# Fitting a nanobody to a hydrophobic patch with a charged rim

This site asks a binder to cover exposed hydrophobic side chains while also satisfying the charges and backbone groups around them, which would otherwise bond with water. It belongs to a dinitrogenase iron-molybdenum cofactor biosynthesis domain-containing protein from the TACK group, and the binder is a nanobody. All structures and binding effects here come from calculation rather than experiment.

Target sequence: MPIRVAVATDDGKSLYDKLFHSAKFFAIYDILGKSPTKVEMRVNTRRESKSAASVLEILRDCEVLIAKRFDSKLKELVEARGIITVETTKDDVESAVLEVAENISRLSE

Starting nanobody: QLQLVESGGGLVQAGGSMRLSCAASRNIGIVTMGWHRQAPGKQRELVAKIVLGQTDYADSVKGRFTISRDNTKNTVYLQMNSLKVEDTAVYYCAARELRSTDDYWGQGTQVTVSS

This is the structural model for those sequences.
């Protein structure tokens, strides 16, 4: 029962430094236990959209969204649908995903 | 199946401090724990929450309130400092399970801040 996570990034390695929905790509990971696995990179085809919420059309399978910042209206909308937003201070995609994996593992403590 | 029991409320003078506790019957699978409040005649509002280890606060309480969670005691705390009369409300503990859109709620505890 892995948890699917999307990370905002322009290069797959570094956290995007602006709002989640305006990143070029989303790095997709599956987390099972403490072990994240990279699944794919998705192109943000909604990057130019006037609606920040349109990114959800390409992230419907994701349960956790990771970025340095979120638009406040987008954050409210996704959280109402049971999607978790994580505002990370990490600069590295893999470090941010590992932090979330550790926190997810604590749900079973 | 999840039971939440608040404690620690009562009467306090403006400028004072108070700590609320919320004991949960289990900790497993709970991704969000937090506090909401409802003053008479007003809508219930988020005060503070912990979601997957990160804290989030209403603007009206930032810098004055601190939320914390102790998984070993299945308890979430709300430390309230520099209390104001407008903080007077019933405070409700809330929790949400992983992959759920519904919250569990406690019965609430009254906090009254007198001038």
């Amino acid at each position: 029962m892995p948890i699917r996570v999307a990370v905002a990034t322009d290069d797959g390695k570094s956290l995007y430094d602006k709002l989640f929905h305006s990143a070029k790509f989303f790095a997709i990971y599956d987390i099972l236990g403490k072990s994240p696995t990279k699944v794919e990179m998705r192109v943000n085809t909604r990057r130019e959209s006037k609606s920040a919420a349109s990114v959800l059309e390409i992230l419907r399978d994701c349960e956790v969204l990771i970025a340095k910042r979120f638009d406040s209206k987008l954050k409210e909308l996704v959280e109402a649908r049971g999607i978790i937003t994580v505002e990370t201070t990490k600069d590295d995609v893999e470090s941010a995903v590992l932090e979330v994996a550790e926190n997810i593992s604590r749900l079973s403590e | 199946q999840l039971q939440l029991v608040e404690s620690g409320g009562g009467l306090v003078q403006a400028g004072g401090s108070m700590r609320l506790s919320c004991a949960a019957s289990r900790n497993i699978g709970i991704v969000t724990m937090g506090w909401h409040r409802q003053a008479p005649g007003k809508q219930r509002e988020l005060v503070a929450k912990i979601v997957l280890g990160q804290t989030d606060y209403a603007d009206s309480v930032k810098g004055r309130f601190t939320i914390s969670r102790d998984n070993t005691k299945n308890t979430v705390y709300l430390q309230m400092n520099s209390l104001k009369v407008e903080d007077t409300a019933v405070y409700y503990c809330a929790a949400r399970e992983l992959r759920s859109t519904d919250d569990y709620w406690g019965q609430g505890t009254q906090v009254t801040v007198s001038s």

Numbering runs sequentially along each chain. At the start, binder V31, L52 and L98, from the loops CDR1, CDR2 and CDR3 respectively, cover a patch formed by target I3, I84, I104 and L107. Around it, binder K49, D56 and R99 form salt bridges with target E79, K75 and E63. Each step swaps residues in the current lead, the best binder so far, and is compared with it.

## CDR1 and the target's last helix

What does I28->V do in CDR1? Predicted affinity is about the same, and the swap is not kept. Isoleucine only grazes target L107, and the smaller valine grazes target L107 and S108, so little packing seems to be at stake.

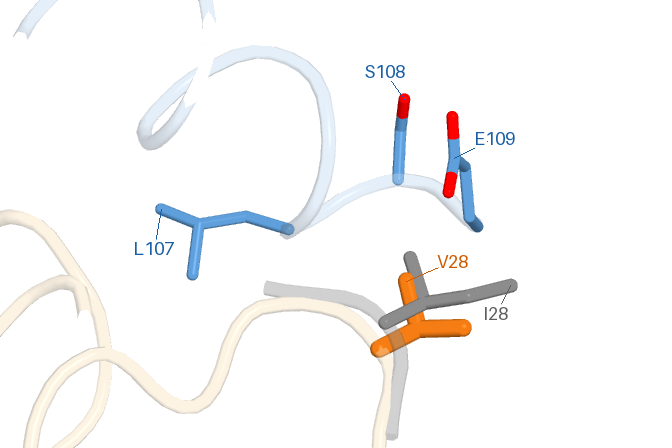
I28->V near target L107, S108 and E109, with the old side chain gray, the new one orange and target residues blue. Only one of the repeated predictions is pictured each time, with dashes for its possible hydrogen bonds; the text follows the consensus of the predictions, so the two can differ.

How does I28->H fare together with G29->S? The pair ranks about level with the current lead, which stays. Position 28 still just brushes target L107, while binder S29 lacks the backbone hydrogen bond that glycine makes to that residue. The bond appears dispensable in this setting.

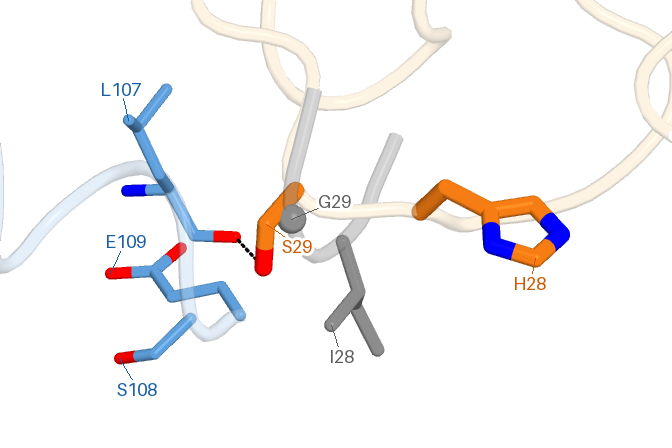
I28->H and G29->S beside target L107, S108 and E109.

## CDR2 and the charged rim

What happens with K49->R and D56->T in CDR2? The design is predicted to bind worse. Arginine preserves the salt bridge to target E79, but the short, neutral threonine scarcely reaches target K75, and binder L52 comes away from target L107. The weakened lysine contact is a plausible cost, though neither swap is tested alone.

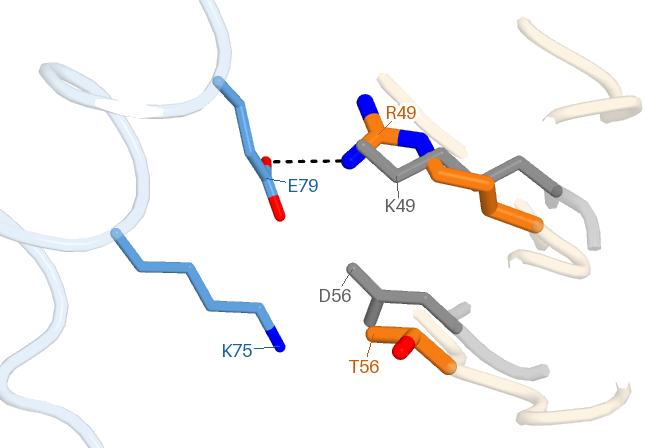
K49->R and D56->T with target K75 and E79.

And D56->W by itself? It ranks far lower. The salt bridge to target K75 disappears and tryptophan finds no lasting partner. Binder L52 also loses target L107, and binder Q54 loses target V86, suggesting that a bulky ring at this polar edge unsettles the loop.

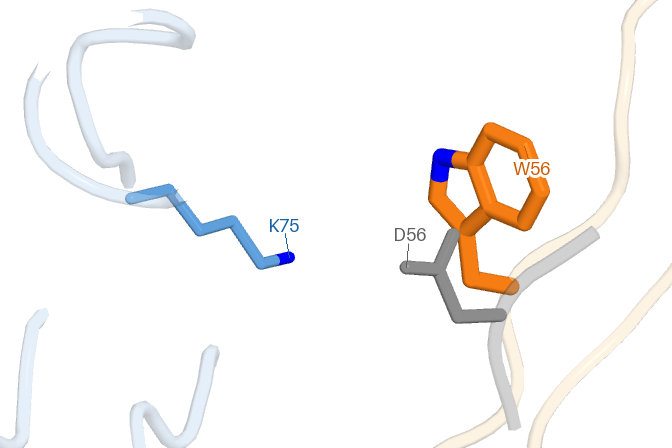
D56->W with target K75.

## The loops around the hydrophobic patch

What comes of V31->L in CDR1 with S100->N in CDR3? The calculation strongly disfavors them. Leucine lies against target I84 and L107 as valine does, and position 100 still only skims target G82. Binder L52 loses its packing with target L107, perhaps through crowding, but the contacts hardly explain so large a drop.

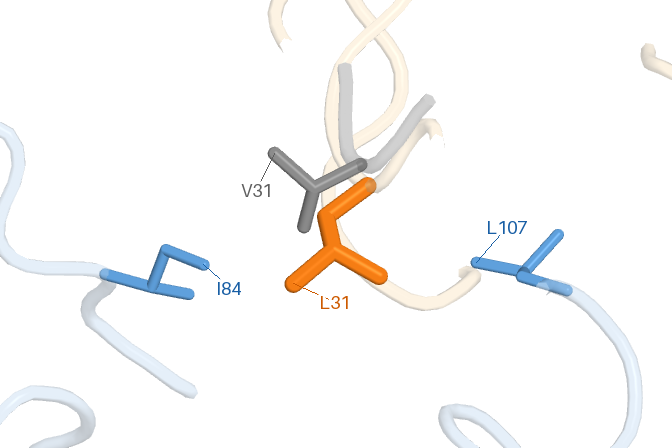
V31->L against target I84 and L107.

How does R99->Y affect CDR3? It is expected to hurt binding. Arginine lies along target E63, pairs with its charge and hydrogen-bonds to the backbone of target P2. With tyrosine, the nanobody sits differently, and the ring meets target V86, E99 and N103, hydrogen-bonding to that glutamate. The arginine may therefore help set the binder's orientation.

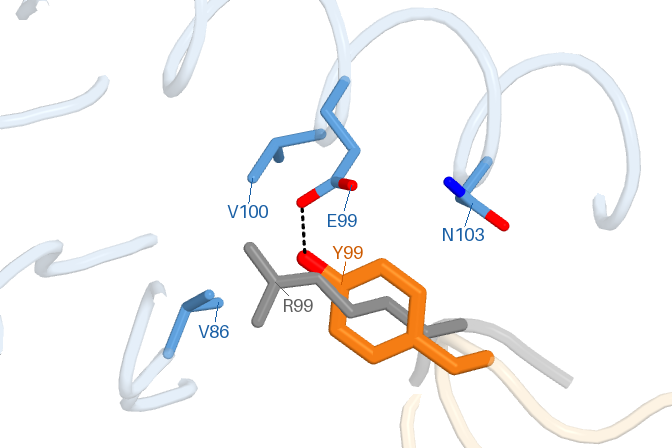
R99->Y near target V86, E99, V100 and N103, with the old binder laid onto the new pose.

What if CDR1 takes I30->F and V31->I? Predicted affinity is lower. Position 30 remains at the fringe of target L107, and position 31 still covers target I84 and L107. However, binder G29 loses its backbone bond to target L107 and binder L52 loses its packing there, as though the larger side chains displace their neighbors.

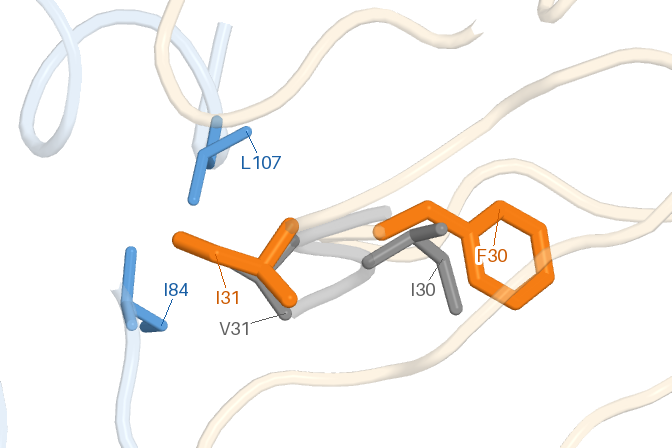
I30->F and V31->I by target I84 and L107.

Where do I28->K in CDR1 and R99->H in CDR3 leave the design? It ranks much lower. Lysine merely brushes target L107 and S108. Histidine hydrogen-bonds to target E63 but gives up the salt bridge, the packing and the bond to target P2. Being shorter and mostly uncharged, it is probably a poor substitute for arginine, although the lysine may contribute too.

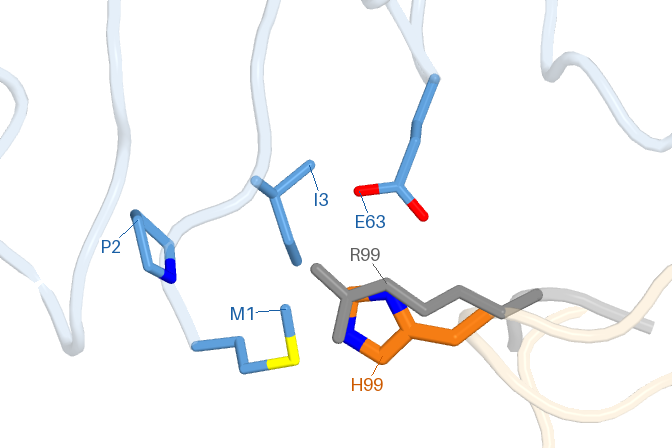
R99->H with target M1, P2, I3 and E63.

What follows from V51->W and Q54->H in CDR2? Binding is predicted to be far worse. In the current lead, binder V51 lightly touches target I84, while binder Q54 rests on target V86 and bonds to the backbone of target T85 and E87. The variant cannot be placed reliably, so there are no new contacts to explain the loss.

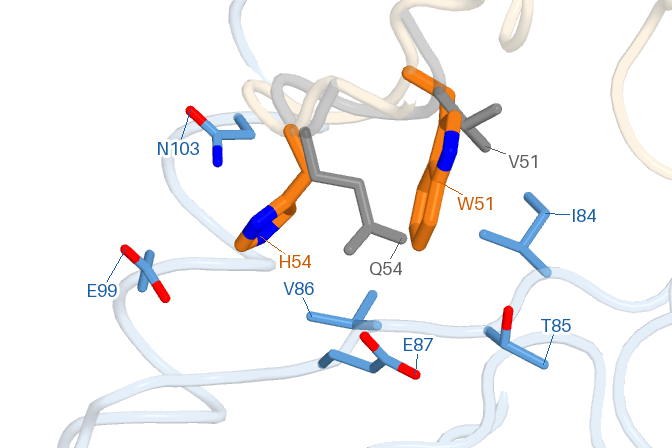
V51->W and Q54->H with target I84, T85, V86, E87, E99 and N103.

## Along the target's exposed strand and the turn before it

Does T101->Q in CDR3 change the ranking? Hardly at all, so the starting design remains the current lead. Glutamine keeps threonine's packing against target R81 and adds a hydrogen bond to its backbone. Such a bond may only repay the cost of shedding water and ordering a flexible side chain.

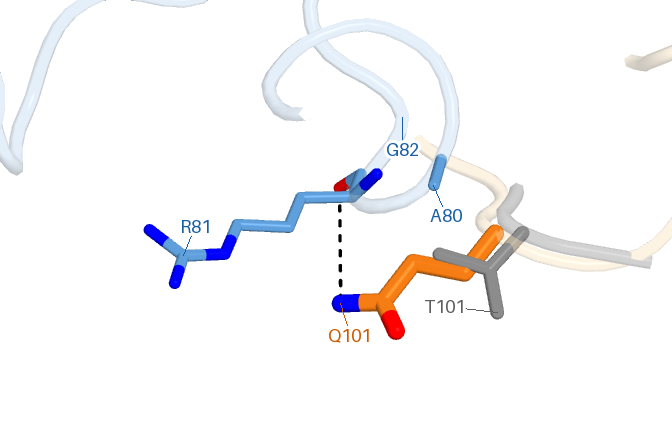
T101->Q beside target A80, R81 and G82.

What about D56->Q in CDR2? It is predicted to bind better, and this design becomes the current lead. The salt bridge to target K75 turns into a hydrogen bond, and the longer glutamine also bonds to the backbone of target T85 and lies against target E87. Reach and hydrogen bonding seem to matter more here than negative charge.

Its neighbors adjust as well. Binder L52 trades target L107 for V86, and binder Q54 exchanges its bond to the backbone of target E87 for one to target E99.

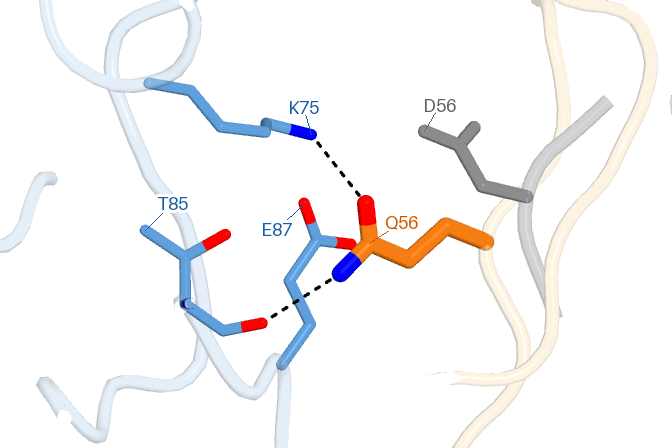
D56->Q with target K75, T85 and E87.

How do Q54->N in CDR2 and L98->F in CDR3 compare? The calculation favors the pair, and both join Q56 in the current lead. Asparagine retains the contacts with target V86 and E99. Where leucine meets only target I3, phenylalanine spans target I3, I84 and L107, while binder R99 loses its packing against target E63 but keeps the salt bridge. Wider hydrophobic coverage is a plausible reason for the gain, but the two swaps cannot be credited separately.

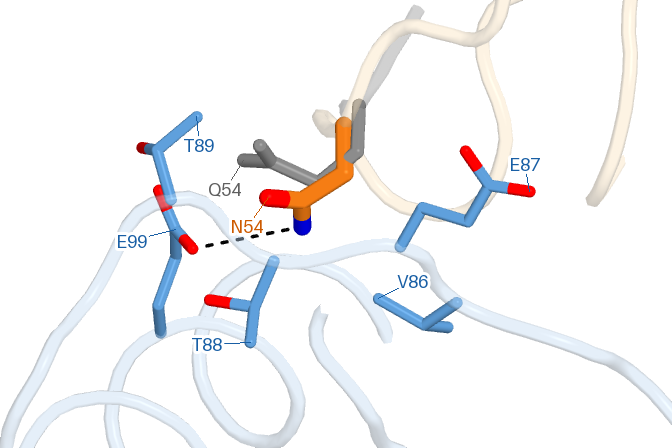
Q54->N among target V86, E87, T88, T89 and E99.

What is the effect of I30->F in CDR1 with Q56->T in CDR2? Predicted affinity is far lower. Phenylalanine only grazes target L107, and threonine holds none of glutamine's contacts with target K75, T85 and E87. Binder L52 and N54 both leave target V86, and the asparagine bonds to the backbone of target E87 instead of to target E99. Binder R99 regains its packing with target E63, apparently too little to offset the disruption of CDR2.

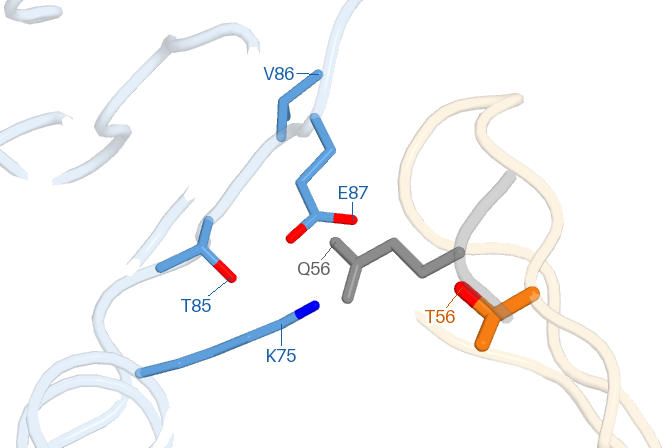
Q56->T with target K75, T85, V86 and E87.

## CDR3, CDR1 and the flanks of the site

How does the design respond to R99->G in CDR3? It ranks far lower. Glycine has no side chain to pair with target E63, and no dependable binding arrangement emerges. Both the missing charge and a floppier loop could contribute.

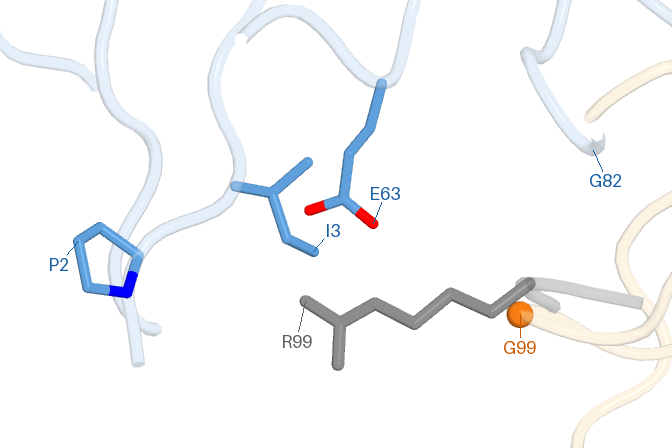
R99->G laid onto the earlier design's pose, near target P2, I3, E63 and G82.

What do I30->F and T32->N do in CDR1? Together they are expected to hurt. Position 30 stays in marginal contact with target L107, and position 32 has no stable partner before or after. Binder G29 loses its backbone bond to target L107, but since that loss is tolerated in an earlier step, it may just signal a change in loop shape.

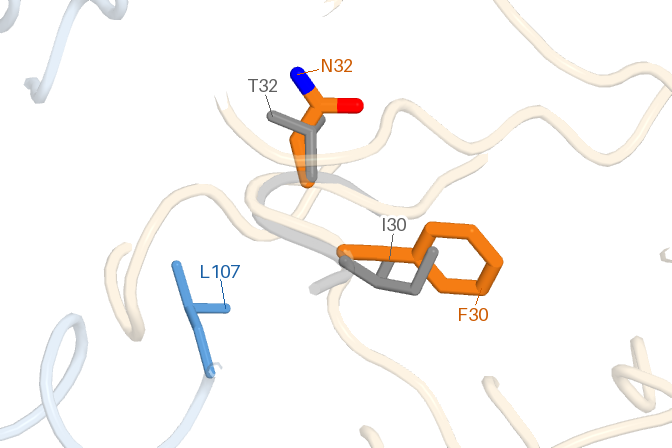
I30->F and T32->N near target L107.

And V31->L in CDR1, this time alone? It is strongly disfavored by the calculation. Both side chains rest against target I84, so the contacts offer no explanation. Every design with a larger residue here ranks lower, which suggests a space suited to valine's compact shape.

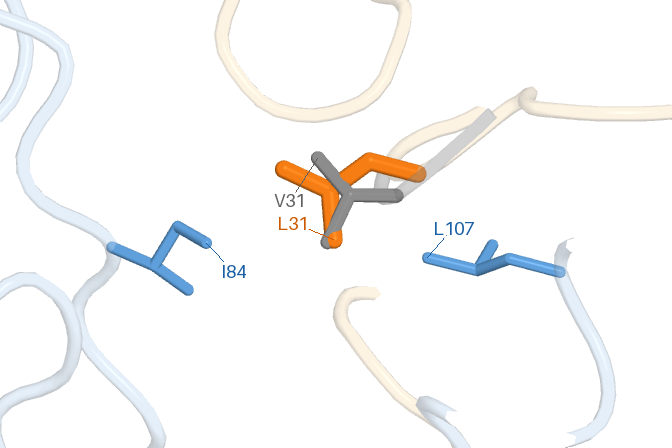
V31->L beside target I84 and L107.

What happens when CDR3 takes R96->K and T101->V? The design is predicted to bind much worse. Arginine hydrogen-bonds to the backbone of target E79, which lysine hardly touches, while valine keeps the packing against target R81. Arginine's reach may count for more than its charge, though losing threonine's hydroxyl could also matter.

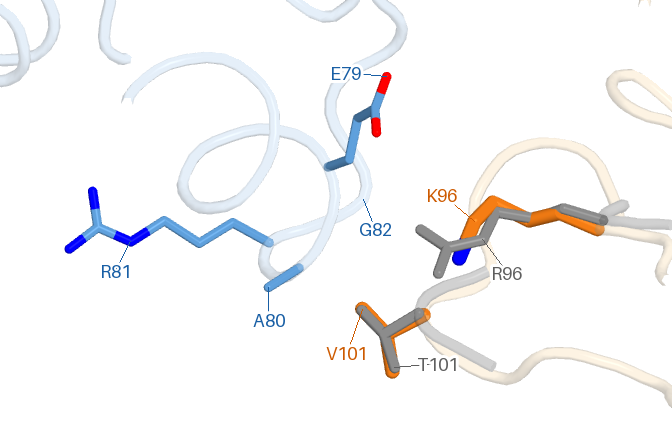
R96->K and T101->V with target E79, A80, R81 and G82.

How do N54->S in CDR2 and R99->P in CDR3 fare? They rank far below the current lead. There, asparagine contacts target V86 and E99 and arginine pairs with target E63, but the variant's placement is too uncertain to assign contacts. Serine's short reach and proline's lack of charge and constrained backbone are all possible causes.

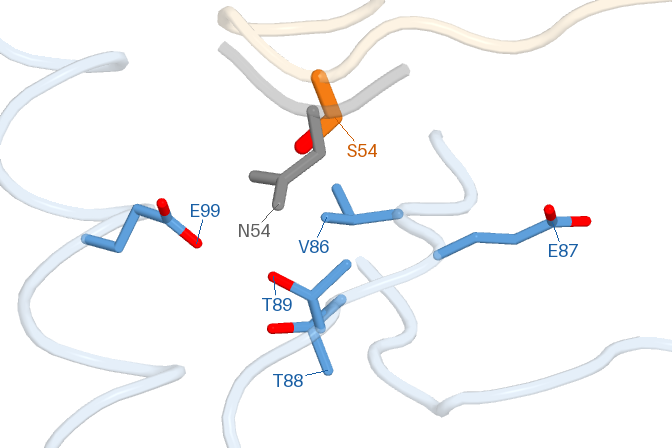
N54->S with target V86, E87, T88, T89 and E99.

What results from T55->H in CDR2 with R99->Y in CDR3? Predicted affinity is much lower. Histidine loses threonine's faint contact with target E87. The nanobody again shifts, with tyrosine against target V86, E99 and N103 and the salt bridge to target E63 gone, which supports an orienting role for the arginine.

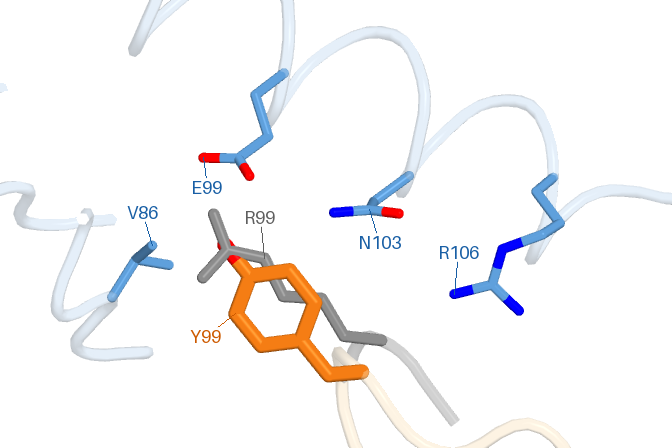
R99->Y near target V86, E99, N103 and R106, with the old binder laid onto the new pose.

## The whole interface

The best design carries D56->Q, Q54->N and L98->F. It ranks far higher than the start, and its interface is predicted with confidence.

Final nanobody: QLQLVESGGGLVQAGGSMRLSCAASRNIGIVTMGWHRQAPGKQRELVAKIVLGNTQYADSVKGRFTISRDNTKNTVYLQMNSLKVEDTAVYYCAAREFRSTDDYWGQGTQVTVSS

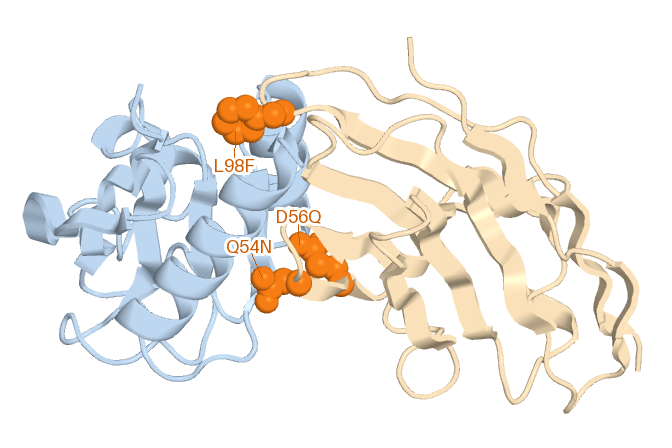
The final complex, with the target pale blue, the binder pale orange and the side chains that differ from the start as orange spheres.

What does this target want from a binder? At the center, the predictions favor fitted hydrophobic side chains: a compact V31 on target I84, L52 across target I84, V86, N103 and I104, and an aromatic F98, tested only alongside N54, over target I3, I84 and L107. Along the strand they favor amides, with binder Q56 reaching target K75, T85 and E87, and binder N54 meeting target V86 and E99. At the rim they favor keeping binder R99 paired with target E63, and binder K49 and R96 directed at target E79.

The calculations argue against enlarging binder V31, replacing R99, or putting threonine or tryptophan at position 56. Every pair of swaps containing I30->F also ranks lower, while I28->V and T101->Q bring no predicted gain.